User: The target is the DUF6017 domain-containing protein from Faecalibacterium prausnitzii.

Target sequence: MLLRACPDDEDTIYQIVDLLVDTCSTKRKLLRVAGDDKPAEVVRSRFMKLNADHIRFVLKCLAESTAPVRNIKQYLLAALYNAPTTMQRYYQNQTNHDLLNRG

Starting nanobody: QVQLVETGGGLVQPGGSLRLSCAASGFESIFDVIGWARQVPGKGLEWVSYINIVGIAYYQSSVKGRFTISRDNAKSTVYLQMNSLKPEDTAVYYCARGDLLRGVRRGGIPFEYWGQGTQVTVSS

In silico complex, binder last:
């Protein structure tokens, strides 16, 4: 599905899924995500709710970055952790913008 | 809830092809997988292939290159296209559901829920 729709991102999609499996399988009690140490169970709970639209959104955000990403792993962890909130706000703003620009 | 219903088994000659179908619902997480295991006569149960919601597919080494797993989200159906079939592929094939995290805990076998099975026989 997503892999077929976004073939140029194949390697990154595999990396994202590997990262999510590794992170959710950890025995560590704390994980460093988005600049803070977070309980591993909180991070796991967030990642268990991710779907393909969230992954597509993260790929879009990475592609729109104009600056080099120094630590891709940390960038992806933060983007994935925040994706349910960030994506919802992004599309709410886009919907309002589209309504205003219809003419 | 989750119900797994396999179809498509049968008798085929060596070198032939079959397509198995599994009606299954309940994909909610990128960790969820649906796929296939088989019970080969005289051997234990072994996983064959599985696929997650984003389309990442995994294959047992003995079937890689010959079998292709795919999914149709609109029909909530997973397919296993089996080409270049060999007599050693003869087995009862089970549609199965689990998650990628279970595979890590159980040494690579992700499945928790199983269908009733469909017989595939590869013989002259």
């Amino acid at each position: 599905m997503l892999l077929r729709a976004c073939p140029d991102d194949e390697d990154t999609i595999y990396q994202i899924v590997d990262l999510l499996v590794d992170t959710c399988s950890t025995k560590r009690k704390l994980l460093r995500v988005a600049g803070d140490d977070k309980p591993a169970e909180v991070v796991r709970s967030r990642f268990m709710k991710l779907n393909a639209d969230h992954i597509r959104f993260v790929l879009k955000c990475l592609a729109e970055s104009t600056a080099p990403v120094r630590n891709i792993k940390q960038y992806l962890l933060a983007a994935l952790y925040n994706a349910p909130t960030t994506m919802q706000r992004y599309y709410q703003n886009q919907t309002n913008h589209d309504l205003l620009n219809r003419g | 809830q989750v119900q797994l219903v396999e179809t498509g088994g049968g008798l085929v000659q060596p070198g032939g092809s079959l397509r198995l179908s599994c009606a299954a619902s309940g994909f909610e997480s990128i960790f969820d997988v649906i796929g296939w295991a088989r019970q080969v006569p005289g051997k234990g149960l072994e996983w064959v292939s599985y696929i997650n919601i984003v389309g990442i597919a995994y294959y047992q080494s003995s079937v890689k290159g010959r079998f292709t797993i795919s999914r149709d989200n609109a029909k909530s159906t997973v397919y296993l296209q089996m080409n270049s079939l060999k007599p050693e592929d003869t087995a009862v094939y089970y549609c199965a559901r689990g998650d990628l995290l279970r595979g890590v805990r159980r040494g690579g076998i992700p499945f928790e829920y199983w269908g009733q099975g469909t017989q595939v026989t590869v013989s002259s």

All structures and binding outcomes discussed here are computed predictions, not measurements.

Numbering each chain sequentially, what does I30W in the binder's CDR1 do?

Expert: It is predicted to be strongly deleterious. I30 rests against target L20 and N51, whereas the tryptophan mutant cannot be placed reliably on the target. The indole is probably too bulky for this site. The starting nanobody remains the working design.

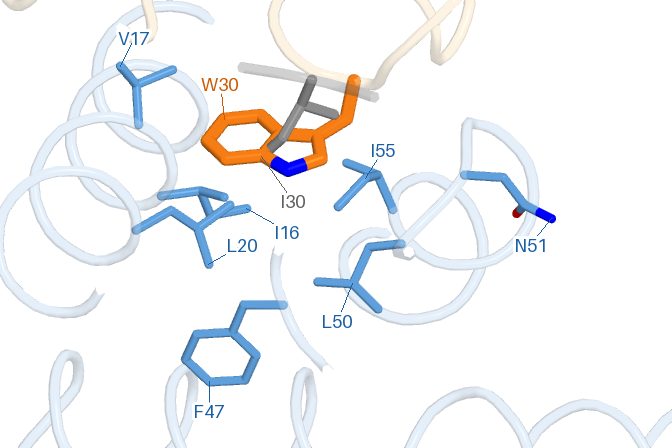
I30W near target L20, L50 and N51, with the old side chain gray, the new one orange and target residues blue. These views use one predicted model apiece and draw its polar contacts as dashes; the description keeps to bonds found in a majority of the models.

User: What about L100V in CDR3?

Expert: Predicted affinity decreases. L100 lies against target V21, and with valine the binding arrangement becomes uncertain. Valine is shorter and branches closer to the backbone, so it may lack the reach this hydrophobic contact needs. Leucine stays.

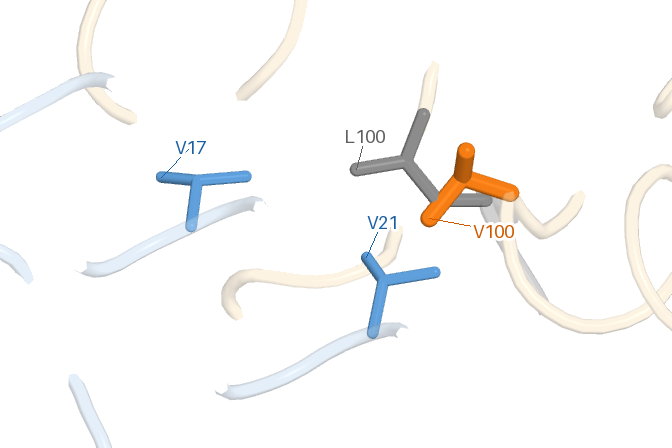
L100V beside target V17 and V21.

User: And F31L in CDR1?

Expert: This mutation is predicted to be beneficial and enters the working design. F31 contacts target L20, V21, C24, F47 and M48, while leucine keeps only L20 and M48. Its neighbors adjust: binder F27 and S29 now meet target K49, and binder I30 trades target L20 and N51 for V17. A smaller, more flexible side chain may let the whole loop settle better.

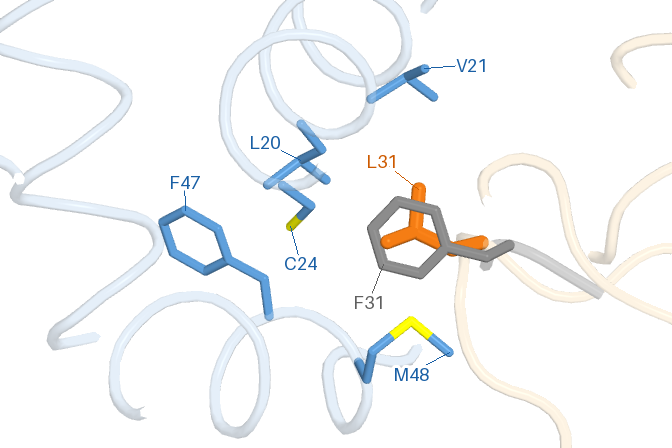
F31L among target L20, V21, C24, F47 and M48.

User: How does I56V in CDR2 fare?

Expert: It is predicted to be neutral and is not kept. I56 touches target I13, Y14 and V17, while valine reaches only Y14. Elsewhere, binder I30 regains target L20, and binder D99 loses target M48. Isoleucine's extra carbon appears dispensable.

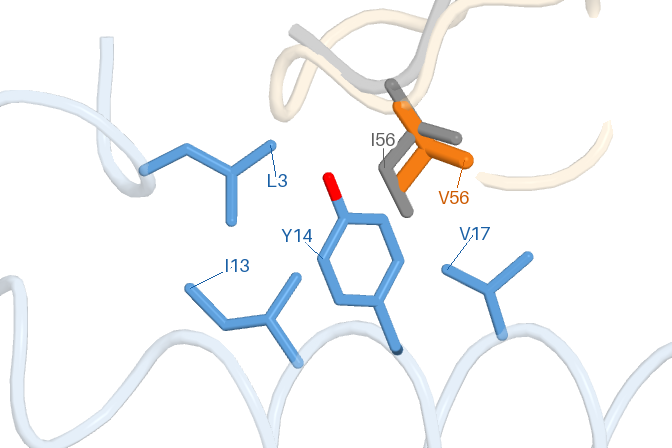
I56V with target I13, Y14 and V17.

User: What happens with S29N in CDR1?

Expert: Predicted affinity is about the same, so the working design stands. S29 hydrogen-bonds to the backbone of target M48 and leans on K49, and asparagine retains only the K49 contact. Binder F27 and L101 lose target K49 and R44, respectively, while binder I30 gains target L20. These shifts may offset one another.

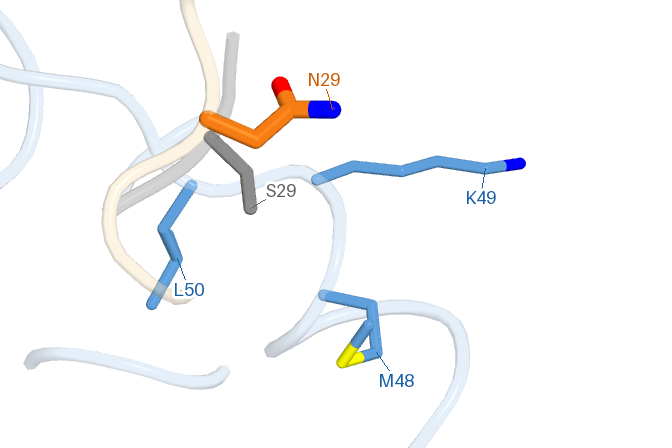
S29N alongside target M48, K49 and L50.

User: And G55A in CDR2?

Expert: The calculation disfavors it, and glycine stays. G55 grazes target M1 and L3, but alanine makes no lasting contact, and neighboring binder V54 loses its backbone hydrogen bond to target L3. Glycine may allow the loop shape or close approach that this bond requires.

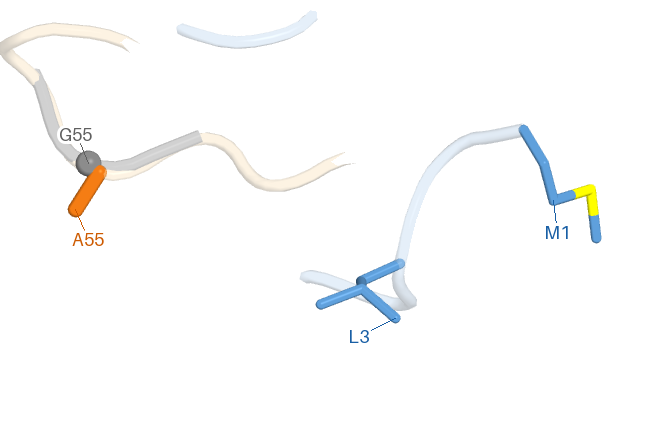
G55A near target M1 and L3.

User: What does I30V do?

Expert: It is predicted to strengthen binding and joins F31L in the working design. Like isoleucine, valine contacts target L50 and I55 and forms a backbone hydrogen bond with L50, but it exchanges target V17 for N51. Together with the tryptophan result, this suggests a tight site suited to a compact hydrophobic residue.

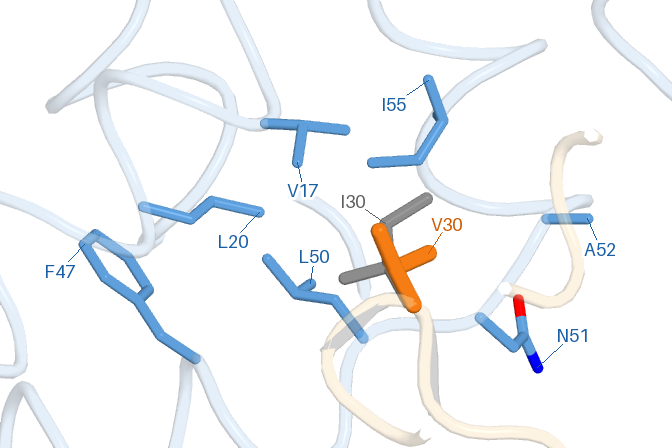
I30V among target V17, L50, N51 and I55.

User: What if I53P and G55I in CDR2 are combined with D99L and L101H in CDR3?

Expert: Predicted affinity decreases, and the mutant is set aside. The nanobody sits differently on the target. L101 had nestled against target V21, C24 and M48, whereas the more polar histidine only brushes V17 and V21. Binder P53 meets target N51, binder I55 skims target I13, and position 99 loses its faint contact with target M48. No single mutation can be blamed.

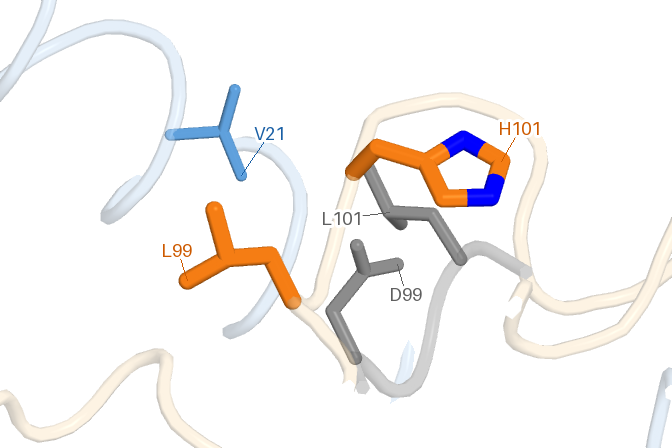
L101H and D99L near target V21, with the old binder laid onto the new pose.

User: How about I56W?

Expert: It is predicted to weaken binding greatly and is dropped. Tryptophan preserves the contacts with target Y14 and V17 and adds a hydrogen bond to D18. However, binder I51 loses target M1, and binder V54 loses both target L2 and the backbone bond to L3. The large ring probably pries CDR2 away from the target's N-terminus.

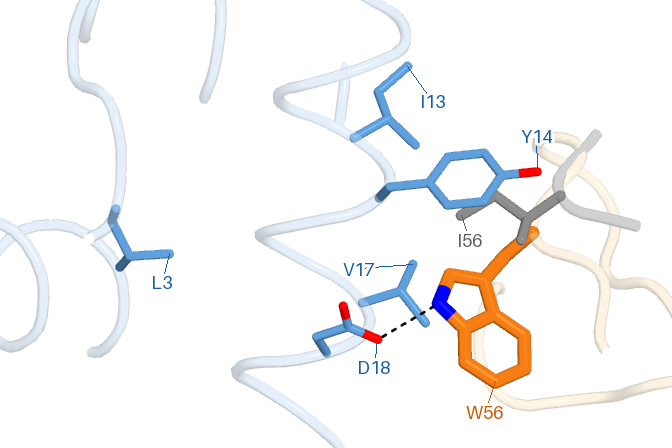
I56W with target L3, Y14, V17 and D18.

User: And S29V?

Expert: The calculation strongly disfavors it, so serine remains. S29 hydrogen-bonds to the target's M48 backbone, while the mutant yields no dependable complex. Valine's side chain cannot make that bond, but asparagine lost it earlier without penalty. A branched, nonpolar group may therefore fit poorly beside this stretch of backbone.

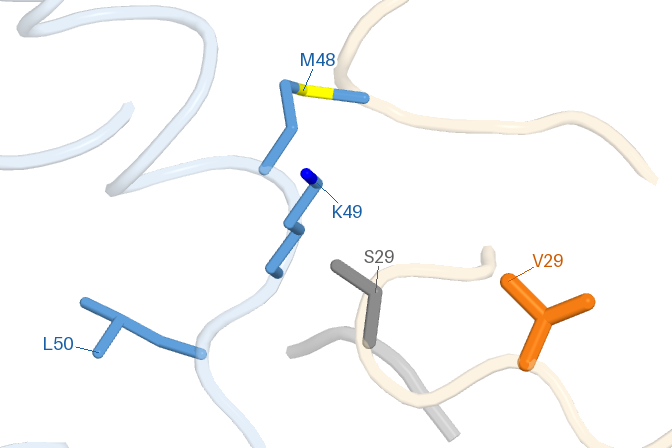
S29V laid onto the earlier design's pose, near target M48, K49 and L50.

User: What does D99S in CDR3 change?

Expert: Predicted affinity holds roughly steady, and the working design is unchanged. D99 only brushes target M48, and serine has no persistent partner. Binder R105 gains a salt bridge to target D22, while binder V30 loses its packing against target L50. Position 99 seems peripheral.

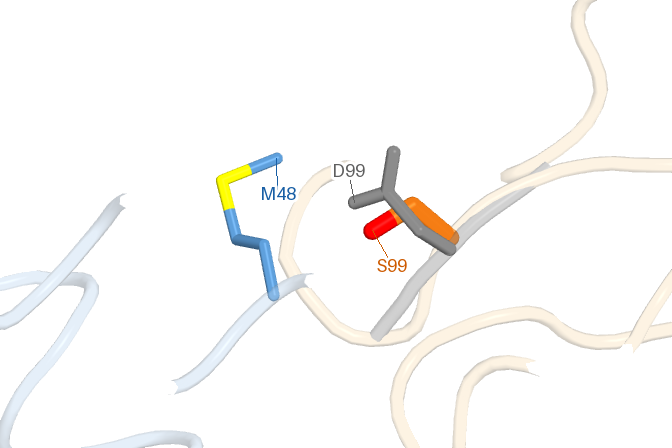
D99S beside target M48.

User: What about D32L, V54L, D99R and L100I, spanning all three CDRs?

Expert: The combination is predicted to be highly deleterious and is discarded. Beforehand, binder V54 contacts target L2 and A52 and bonds to the L3 backbone, binder L100 covers target V21, and both aspartates graze target M48. The mutant has no trustworthy placement, so its contacts cannot reveal which change matters.

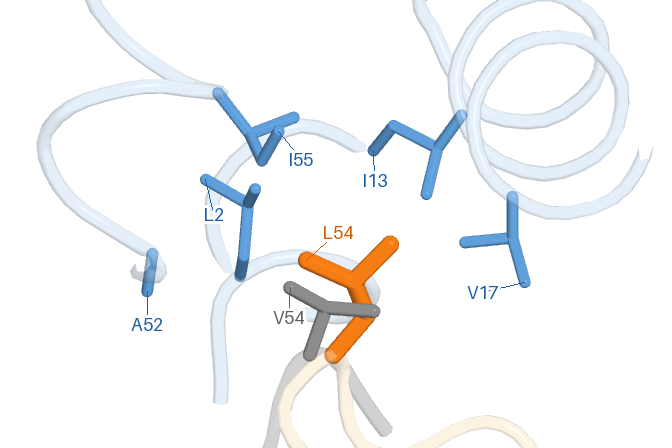
V54L laid onto the earlier design's pose, among target L2, I13, A52 and I55.

User: How does S29N behave now that the binder has V30?

Expert: Again it is predicted to be neutral and is not adopted. This time asparagine preserves the hydrogen bond to the target's M48 backbone and adds contact with K49, while binder V54 gains a backbone bond to target L2. Extra contacts need not raise predicted affinity.

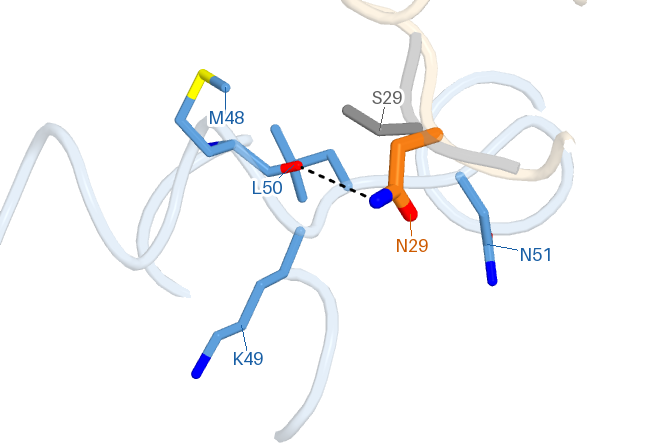
S29N with target M48, K49, L50 and N51.

User: And S29N, I56V, D99S and I109M together?

Expert: Predicted affinity increases, and all four enter the working design. N29 bonds to the target's M48 backbone and touches K49, while V56 keeps target Y14 but releases V17. In CDR3, neither S99 nor M109 contacts the target steadily. Elsewhere, binder V30, V54 and V104 gain target L20, I55 and V21, respectively, suggesting a snugger overall fit. The first three mutations were each neutral alone, and I109M is untested alone, so the credit belongs to the set.

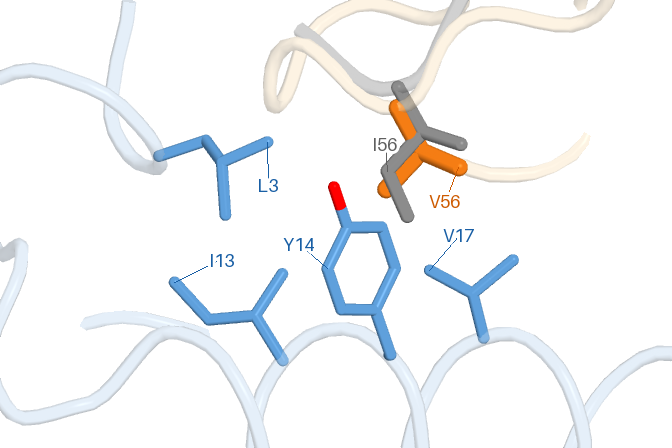
I56V near target L3, I13, Y14 and V17.

User: What does V54L in CDR2 do by itself?

Expert: The calculation is indifferent to it, so valine stays. Both residues contact target L2, I13, A52 and I55 and hold the backbone bond to L3, although binder L31 loses target L20 in the mutant. The site apparently accepts either aliphatic side chain in this design.

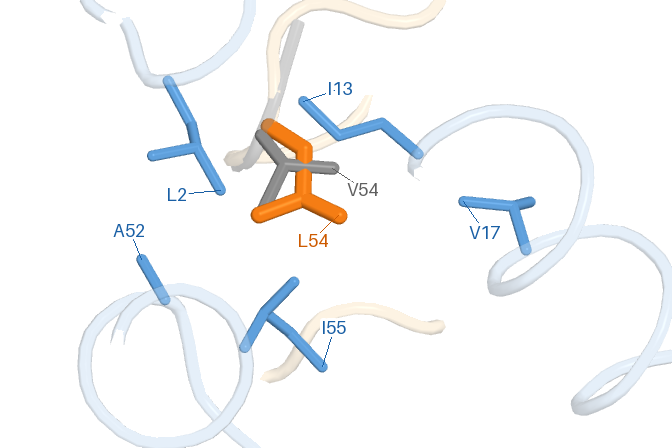
V54L among target L2, I13, A52 and I55.

User: How about E28Y, V30A, L31F and V56I?

Expert: Predicted affinity falls sharply, and none is kept. In the working design, E28 skims target L50, N51 and A52, V30 and L31 share target L20, and V56 touches target Y14. No convincing complex emerges for the mutant. Shrinking position 30 while enlarging 31 may spoil the fit of CDR1, though the effects cannot be separated.

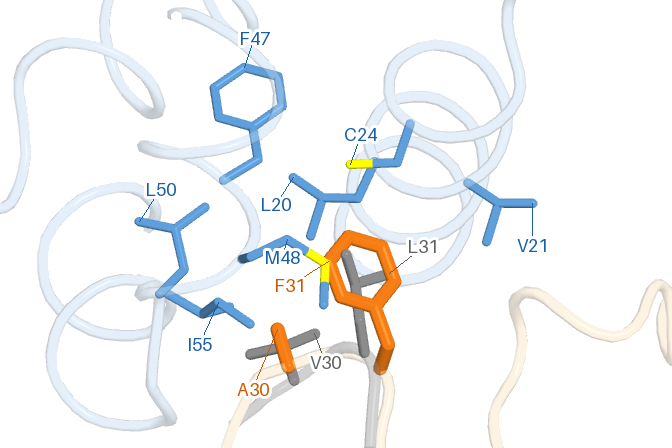
L31F and V30A near target L20, M48, L50 and I55.

User: And V30M?

Expert: It is predicted to weaken binding, so V30 remains. Methionine retains target L20, L50, N51 and I55, along with the L50 backbone bond. However, binder V54 loses target I55, and binder V104 loses target V21. The longer side chain may nudge the other loops outward, consistent with limited room here.

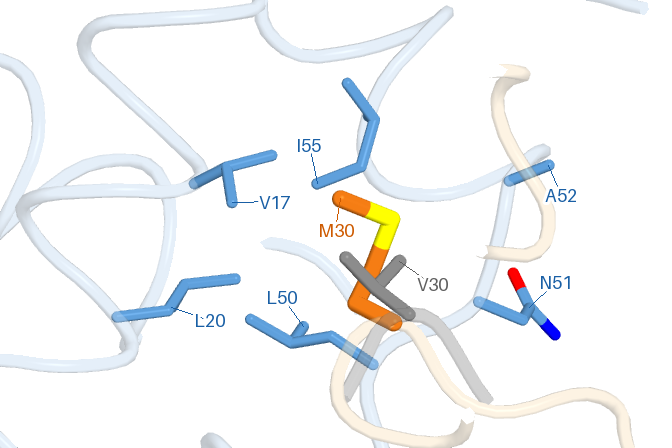
V30M among target L20, L50, N51 and I55.

User: What happens with L31M, V54P, L101T and R105Q?

Expert: This mutant is heavily disfavored by the calculation and is not carried forward. Its position on the target is unresolved. Binder L31 and L101 had covered the patch around target M48, V54 had bonded to the target's L3 backbone, and R105 had grazed target S25. Proline lacks a backbone NH, and threonine offers less hydrophobic surface than leucine. Either could contribute, but neither is isolated.

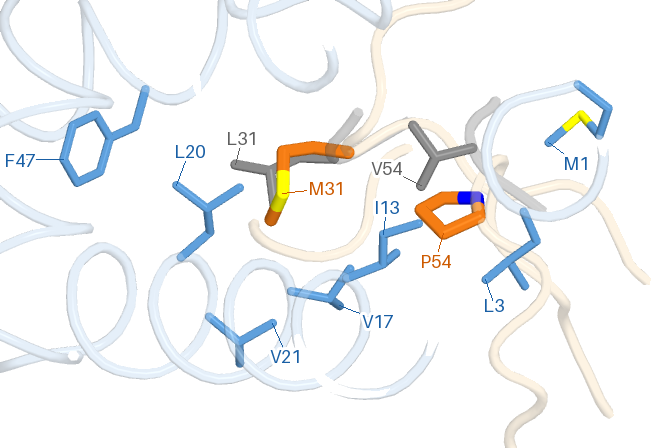
V54P and L31M near target L3, I13, L20 and V21.

User: Which design comes out best, and what does this target want from a binder?

Expert: The best carries S29N, I30V, F31L, I56V, D99S and I109M. It is predicted to bind far better than the starting nanobody, with a confidently modelled interface.

Final sequence: QVQLVETGGGLVQPGGSLRLSCAASGFENVLDVIGWARQVPGKGLEWVSYINIVGVAYYQSSVKGRFTISRDNAKSTVYLQMNSLKPEDTAVYYCARGSLLRGVRRGGMPFEYWGQGTQVTVSS

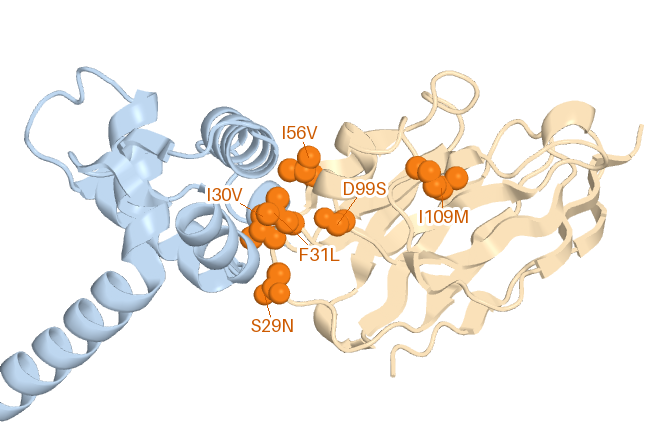
The final complex, with the target pale blue, the binder pale orange and side chains that differ from the start as orange spheres.

The predictions favor moderately sized aliphatic side chains against the target's hydrophobic helices, anchored by backbone hydrogen bonds to its loops. In CDR1, that means valine at 30, bonded to target L50, leucine at 31 against target L20 and M48, and polar serine or asparagine at 29.

In CDR2, they favor valine or leucine at 54, bonded to target L3, glycine at 55, and valine or isoleucine at 56 against target Y14. Binder I51 and framework R71 meet target M1, and binder I53 meets target A52. In CDR3, L100, L101 and V104 gather around target V21, with leucine preferred over valine at 100.

The calculations argue against long or aromatic side chains at binder position 30, phenylalanine at 31, tryptophan at 56, valine at 29 and even alanine at 55. A new local contact appears to be worth little if it unseats another part of the interface.